Interviewer: The target is an XRE family transcriptional regulator from Rhodococcus hoagii: MAYAIRLRRDELEHHMAAAGMTQQKDLAAAMHMSEPAISRALNHGRFGEGFIAGLLGAFPSLAFEDFFEIVAEERRYTVRQAAQRLGAPEAWYTEQLIAGVLPGRMIRSQWWLTERDIAACVDRLANSSRS

The starting antibody Fv, numbered sequentially along each chain, is: VH: QVQLQQSGGGSVKPGGSLKLSCSASGFSFSSSSMSWVRQTPEKRLEWVASMFTDGVTLYPDTVKGRFTISRDTVKNIVYLQMSSLRSEDTAMYYCVRHIKNYMYWGQGTTVTVSS VL: DVLLTQTPLSLPVSLGEQASISCRSSQSLTFGDGNTFLEWYLQKPGQSPKLLIYKASNRASGVPDRFSGSGSGTDFTLKISRVEAEDLGIYYCFQNFLFRRTFGGGTKLEIK

The two are predicted to dock like this:
Amino acid sequence: MAYAIRLRRDELEHHMAAAGMTQQKDLAAAMHMSEPAISRALNHGRFGEGFIAGLLGAFPSLAFEDFFEIVAEERRYTVRQAAQRLGAPEAWYTEQLIAGVLPGRMIRSQWWLTERDIAACVDRLANSSRS
Amino acid sequence: QVQLQQSGGGSVKPGGSLKLSCSASGFSFSSSSMSWVRQTPEKRLEWVASMFTDGVTLYPDTVKGRFTISRDTVKNIVYLQMSSLRSEDTAMYYCVRHIKNYMYWGQGTTVTVSS
Amino acid sequence: DVLLTQTPLSLPVSLGEQASISCRSSQSLTFGDGNTFLEWYLQKPGQSPKLLIYKASNRASGVPDRFSGSGSGTDFTLKISRVEAEDLGIYYCFQNFLFRRTFGGGTKLEIK
Repeated sequence: MAYAIRLRRDELEHHMAAAGMTQQKDLAAAMHMSEPAISRALNHGRFGEGFIAGLLGAFPSLAFEDFFEIVAEERRYTVRQAAQRLGAPEAWYTEQLIAGVLPGRMIRSQWWLTERDIAACVDRLANSSRS
Repeated sequence: QVQLQQSGGGSVKPGGSLKLSCSASGFSFSSSSMSWVRQTPEKRLEWVASMFTDGVTLYPDTVKGRFTISRDTVKNIVYLQMSSLRSEDTAMYYCVRHIKNYMYWGQGTTVTVSS
Repeated sequence: DVLLTQTPLSLPVSLGEQASISCRSSQSLTFGDGNTFLEWYLQKPGQSPKLLIYKASNRASGVPDRFSGSGSGTDFTLKISRVEAEDLGIYYCFQNFLFRRTFGGGTKLEIK
């Protein structure tokens, strides 16, 4: 289980509006950061300690919790890793993903799976009832 | 306690169609994977369709494109729609409820495909 | 697909004798979690198949202890320690490995 920091964008936008910052360039200026860095943080969730510190510095009366939350990031597996864990052929697993029989997601031409996806495969292989 | 009541069998000519029904009491189909299994006159058992609890379906190549499993979760009925029937589809058809690790079987219904 | 080969196809026995039925799989039926998805069913004349053994060795509810299942990987055995008249019928092994459901060809247990 990995942990990640997630930006509370609605809270940020609220505090920006209260401070008279109506555009991302206003935030960039207040934080002493480039507009591309602000855009990456707001639109893609890609930010580091400089963004965190800059945001807290721009709003000195607010705390980390006003802008961020700590979340458990779901571990990701390749098809090979999932298939090996189950003792199943990788090609078979891929065929079931393509056919929609097993859950997973295709991102940038690669399948990836979560713990829940693998658990669903086990459940379907067992044909278990939840009643 | 759990009952699977089957209906809809009969005789049909090659190329014909039939729809089998399996009504359940004592549980909801939304909570159980269901299958159809047939037994040929030679007493071979063959799986022909499954539906998982989330509605995803699976078929062997022998019937894919000809057979369709479906369900009505309000009426608690699972169906097998069979089309383009062949003489080799002649069998006793069972609906099957999957319980963790094993299967419960209905009483079966006979399908005969002959000229 | 996973092929299940049952032997013998016919097994004549006297009442009270031990019976042994083999099922061989073309590939392992054991997952990485250790579970083995092999089942045994008995079909008596005029009835639907009834579960005897699940996960290779666990007796289903109401199944007498004279029935036992064993094996792992690809080789499985059903034993009946003392055959009774109610045990007569056709025995099937069954697997649900990798969503491919297949049955063995059946073993008819009958009186000598």

Every structure here, and every gain, loss or lack of change in binding, is a computed estimate rather than a measurement.

What does VH F52M, in CDR-H2, do?

Designer: The starting design, our reference, has no reliable placement on the target, so VH F52 has no known partners. The swap is predicted to be deleterious. Methionine trades a flat ring for a flexible chain, but with the variant also unplaced, contacts cannot explain the result.

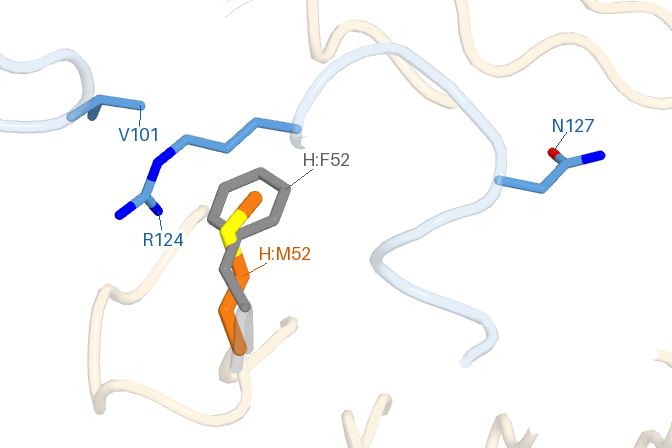
VH F52M near target V101, R124 and N127, with the old side chain gray, the new one orange and target residues blue. Only one of the repeated predictions is pictured each time, with dashes for its possible hydrogen bonds; the text goes by what most predictions agree on, which may be fewer bonds.

Interviewer: And VH D54N, in the same loop?

Designer: The aspartate's contacts are likewise unknown. Computed binding goes down, and the placement stays uncertain. Asparagine keeps the shape and removes the charge, so an acid may be useful here.

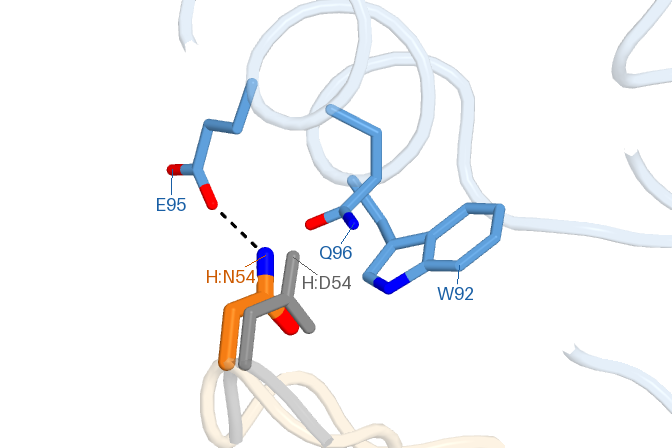
VH D54N with target W92, E95 and Q96.

Interviewer: What about combining VH L58W, VH R97H and VL L98M?

Designer: These sit in CDR-H2, CDR-H3 and CDR-L3 respectively, with no established partners. The set is predicted to be neutral, and no clear interface emerges. Each swap could be harmless, or their effects could cancel.

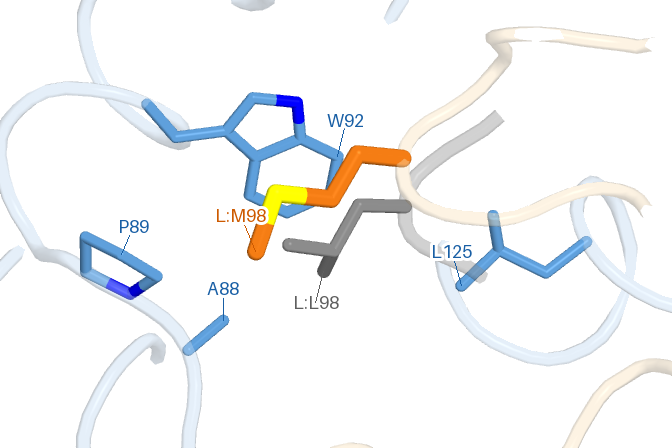
VL L98M with target A88, P89, W92 and L125.

Interviewer: How does VL R101Q fare?

Designer: It replaces a CDR-L3 arginine of unknown role with an uncharged amide. The predicted effect is negative. The complex remains too uncertain to say why.

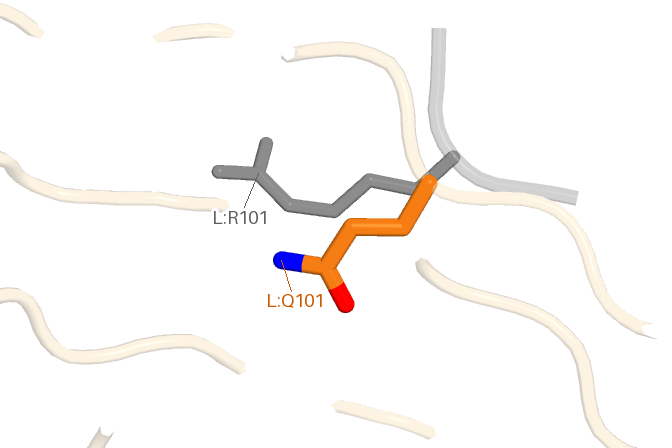
VL R101Q, with no target residue near enough to draw.

Interviewer: Suppose VH S33H, in CDR-H1, comes with VL L98I and VL R100Y, in CDR-L3.

Designer: None of the old residues has a dependable contact. Computed binding goes down, still without a settled complex. Added bulk, altered branching and a lost charge arrive together, so their effects cannot be separated.

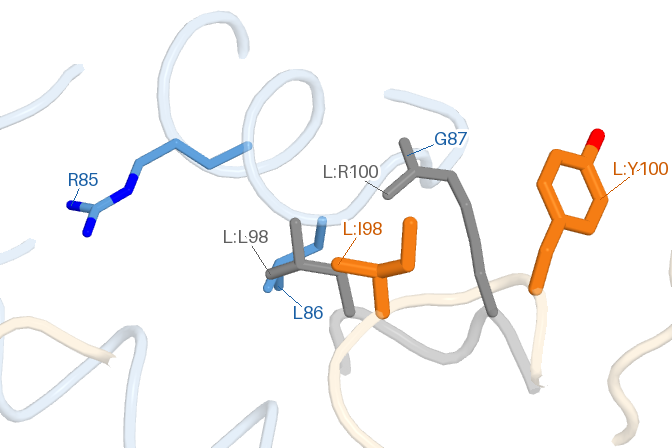
VL L98I and VL R100Y with target R85, L86 and G87.

Interviewer: And VH F52L with VL F31H, in CDR-L1, and VL L98G?

Designer: All the old side chains are hydrophobic, their partners undefined. This variant is predicted to be deleterious and also lacks a trustworthy placement. Losing nonpolar surface is a possible cause, though no contact confirms it.

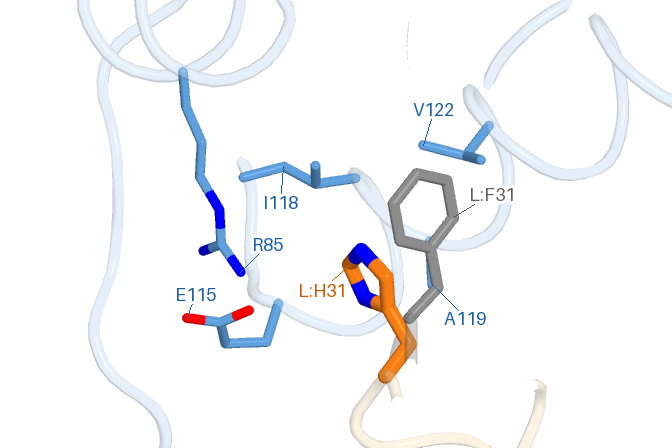
VL F31H with target R85, E115, I118, A119 and V122.

Interviewer: What happens with VL F99I alone?

Designer: What this CDR-L3 phenylalanine touches is unresolved. The predicted effect is negative, and isoleucine's contacts are no clearer. Both residues are hydrophobic, so the ring's size or shape may matter.

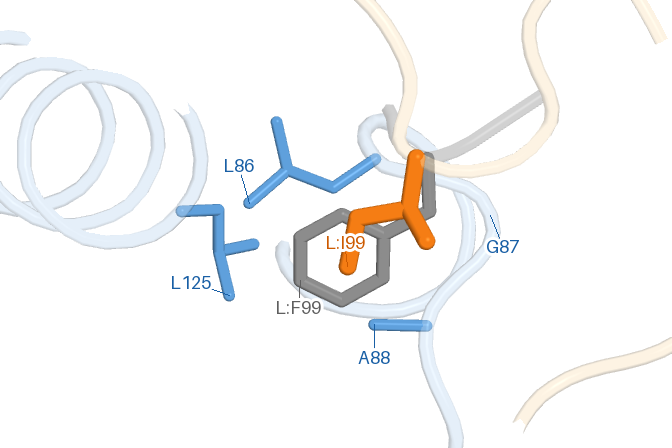
VL F99I with target L86, G87, A88 and L125.

Interviewer: What about VH M103D, in CDR-H3?

Designer: The methionine has no assignable partner. The swap is predicted to be beneficial, and the Fv now takes a definite position, with VH D103 forming a salt bridge to target R130. That arginine lies in a loop at the end of the target chain, and pairing it with an acid plausibly anchors the tail. This variant becomes the reference.

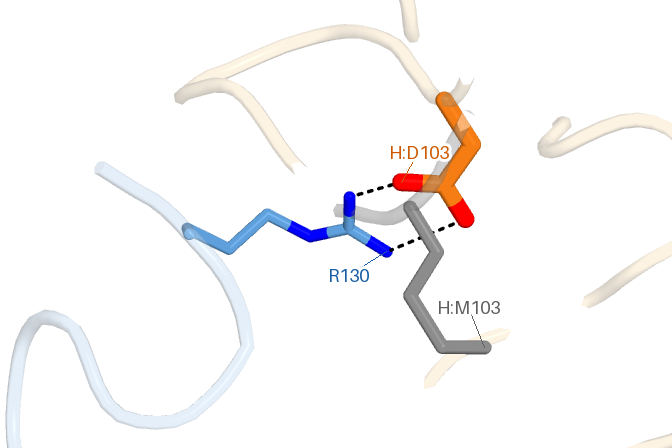
VH M103D with target R130.

Interviewer: Keeping that aspartate, what do VH S32Y, VH I99G and VL R101F do?

Designer: VH S32, in CDR-H1, grazes target S131. VH I99, in CDR-H3, makes a backbone hydrogen bond to target R130, and VL R101 brushes target S129. Computed binding goes down, and the placement becomes unreliable again. All these positions border the tail, so its fit may be disturbed, but no single swap can be blamed.

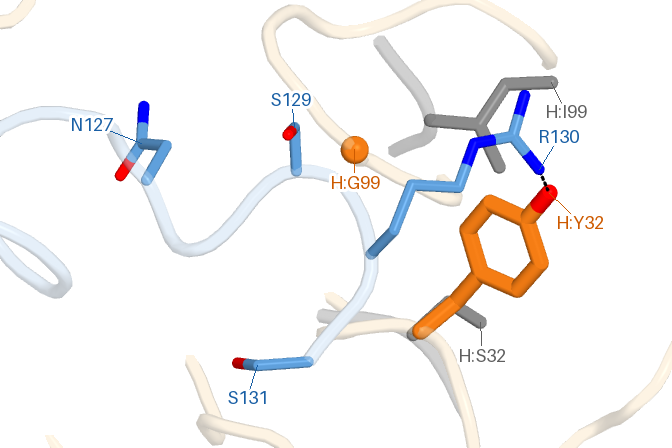
VH I99G and VH S32Y with target N127, S129, R130 and S131.

Interviewer: And VH F52W by itself?

Designer: The phenylalanine rests against target R124, in a helix. The swap is predicted to be neutral. Tryptophan keeps that contact and reaches target V101, while VH L58 loses its contact with the same valine. One contact seems to replace another, and the reference stays.

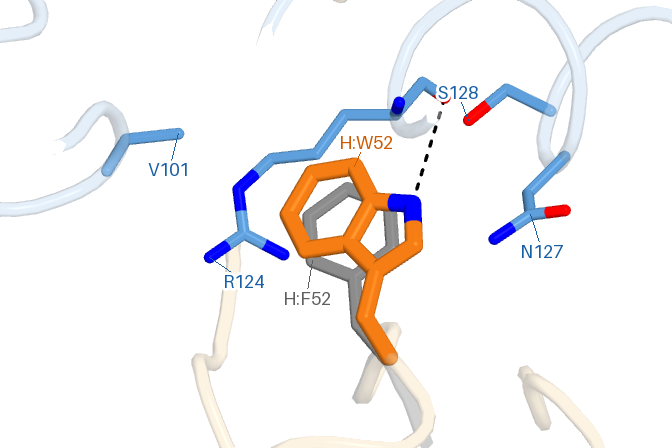
VH F52W with target V101, R124, N127 and S128.

Interviewer: What if VH F52W is joined by VL F37Q and VL R101F?

Designer: VH F52 meets target R124, VL F37 in CDR-L1 lies against target L125 and A126, and VL R101 skims target S129. The predicted effect is negative, and the complex loses its definition. Since the tryptophan alone is neutral, suspicion falls on the VL swaps. Glutamine would suit that nonpolar patch poorly, but it is not tested separately.

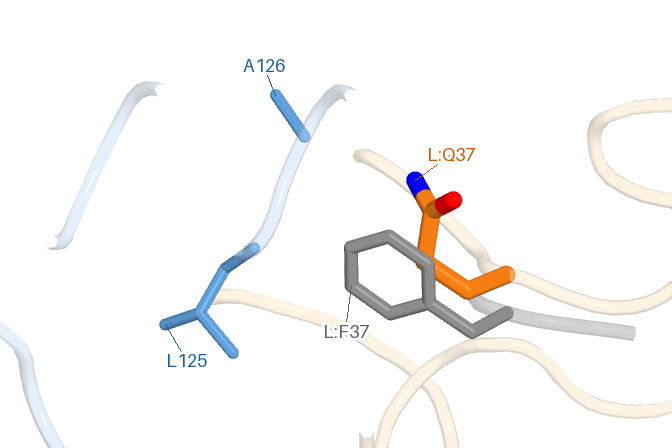
VL F37Q with target L125 and A126.

Interviewer: And VH F52W with VL G32I and VL R101Y?

Designer: The old contacts are again VH F52 with target R124 and VL R101, faintly, with target S129. VL G32, in CDR-L1, only grazes target L86 and G87. Computed binding goes up sharply, and this becomes the reference.

VH W52 covers target V101 and R124 and hydrogen-bonds to the backbone of target S128. VL I32 settles against target L86, and VL Y101 against target S129. Their neighbors adjust too. VH S33 gains a hydrogen bond to target S131, VL F31 trades target A88 for V122, VL F37 trades target L125 for S128, and VL L98 leaves target P89.

Isoleucine offers the target's leucine a nonpolar side chain that glycine lacks, and the rings probably seat the tail more snugly. Tryptophan alone is not enough, but the credit cannot be divided further.

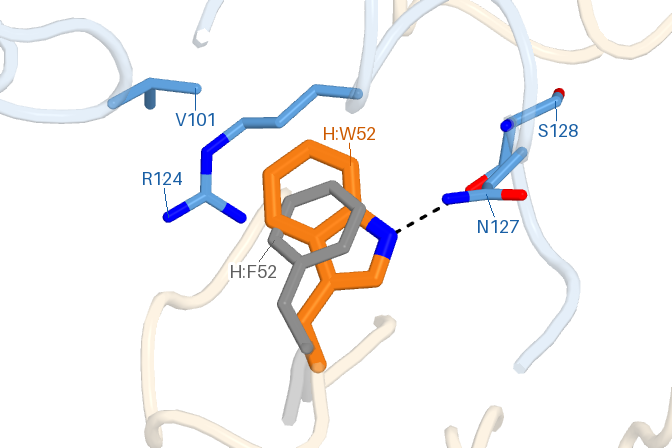
VH F52W with target V101, R124, N127 and S128.

Interviewer: On this reference, what does VH S32Y do alone?

Designer: The serine makes only glancing contact with target S131. The swap is predicted to be strongly deleterious. Tyrosine finds no lasting partner, and the binding position shifts. VH S33 loses its hydrogen bonds to target S131, and VH W52 loses its bond to target S128. The ring is probably too large to sit beside the tail's tip.

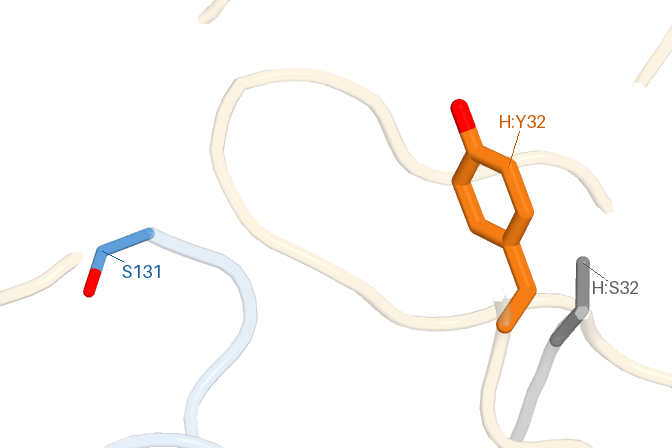
VH S32Y with target S131.

Interviewer: And VH I99G alone?

Designer: The isoleucine's backbone hydrogen-bonds to target R130. Computed binding goes down steeply. Glycine's backbone bonds to target N127 instead, and the complex rearranges. VL L98 regains target P89, but the hydrogen bonds from VH S33 to target S131 and VH W52 to target S128 disappear. Isoleucine likely restrains CDR-H3, so a side chain can matter even when the backbone makes the contact.

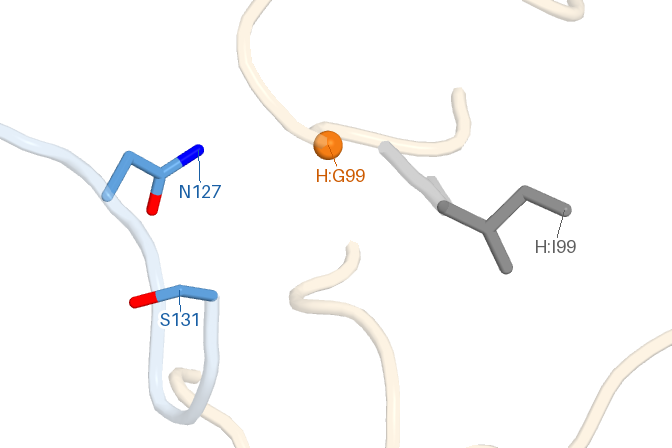
VH I99G with target N127 and S131.

Interviewer: What about VH Y102H, in the same loop?

Designer: This tyrosine also hydrogen-bonds to target R130 through the backbone. The predicted effect is neutral. Histidine keeps only a faint contact with the arginine, which suggests that the bond is dispensable or that something unseen compensates. The reference keeps tyrosine.

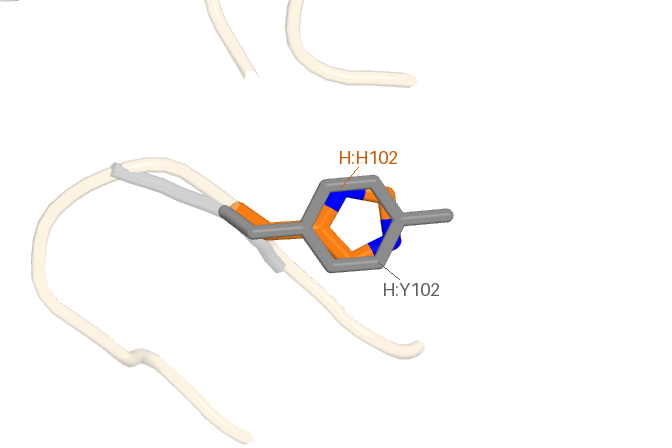
VH Y102H, with no target residue near enough to draw.

Interviewer: And VL E39A, in CDR-L1?

Designer: The glutamate forms a salt bridge with target R130. The swap is predicted to be deleterious. Alanine has no stable contact, and the losses spread: VL L51 leaves target R130, while VL F37 loses its contact and VL N96 a hydrogen bond with target S128. The acid apparently holds the arginine, and with it the neighboring tail, in place.

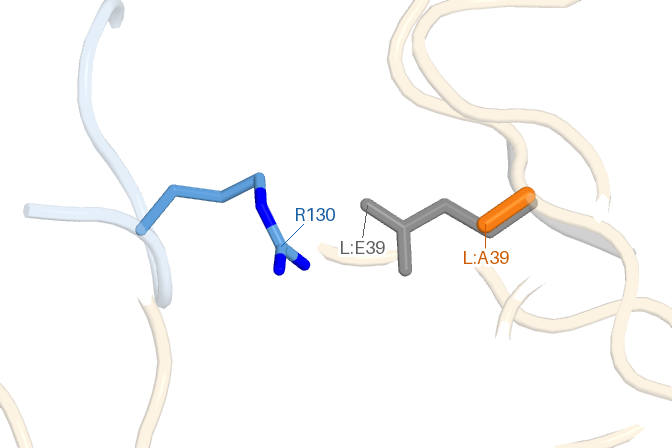
VL E39A with target R130.

Interviewer: Which design comes out best overall?

Designer: The one carrying VH M103D, VH F52W, VL G32I and VL R101Y: VH: QVQLQQSGGGSVKPGGSLKLSCSASGFSFSSSSMSWVRQTPEKRLEWVASMWTDGVTLYPDTVKGRFTISRDTVKNIVYLQMSSLRSEDTAMYYCVRHIKNYDYWGQGTTVTVSS VL: DVLLTQTPLSLPVSLGEQASISCRSSQSLTFIDGNTFLEWYLQKPGQSPKLLIYKASNRASGVPDRFSGSGSGTDFTLKISRVEAEDLGIYYCFQNFLFRYTFGGGTKLEIK

Its predicted binding is far better than the start's, though the modelled interface is only moderately certain.

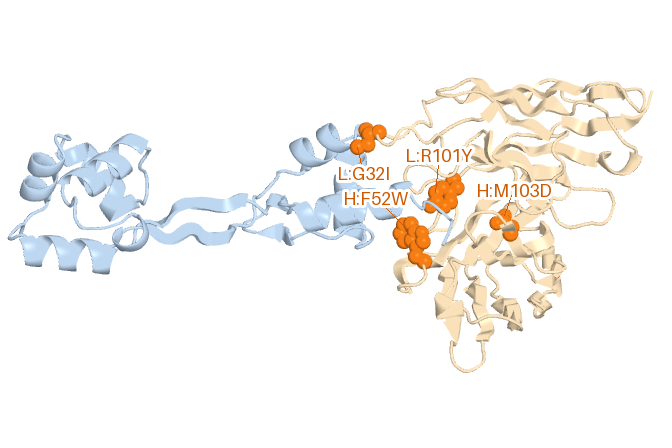
The whole final complex, with the target pale blue, the binder pale orange and side chains that differ from the start as orange spheres.

Interviewer: So what does this target want from a binder?

Designer: The predictions favor a pocket for its tail, S128 to S131, above all for R130. That arginine wants acids at VH 103 and VL 39, with the framework residues VL Y41 and VL L51 lining the site. Small, polar VH S33 and VL N96 hydrogen-bond to the tail's serines, while VH H98 and VL Y101 lie alongside.

Next to the tail, the modelled interface uses aromatic and nonpolar side chains. VL F99 spans a patch including target W92, V101, L102 and L125, helped by VL L98. VL F31 meets target V122 and L125, VL I32 meets target L86, and VH W52 covers target V101 and R124. Salt bridges join VH D54 to target R124 and VL R100 to target E95. Several of these roles rest on the model rather than on isolated swaps.

The predictions argue against removing the acid at VH 54 or VL 39, replacing the ring at VH 52 or VL 99 with an aliphatic chain, putting a bulky ring at VH 32, or loosening CDR-H3 with glycine at VH 99.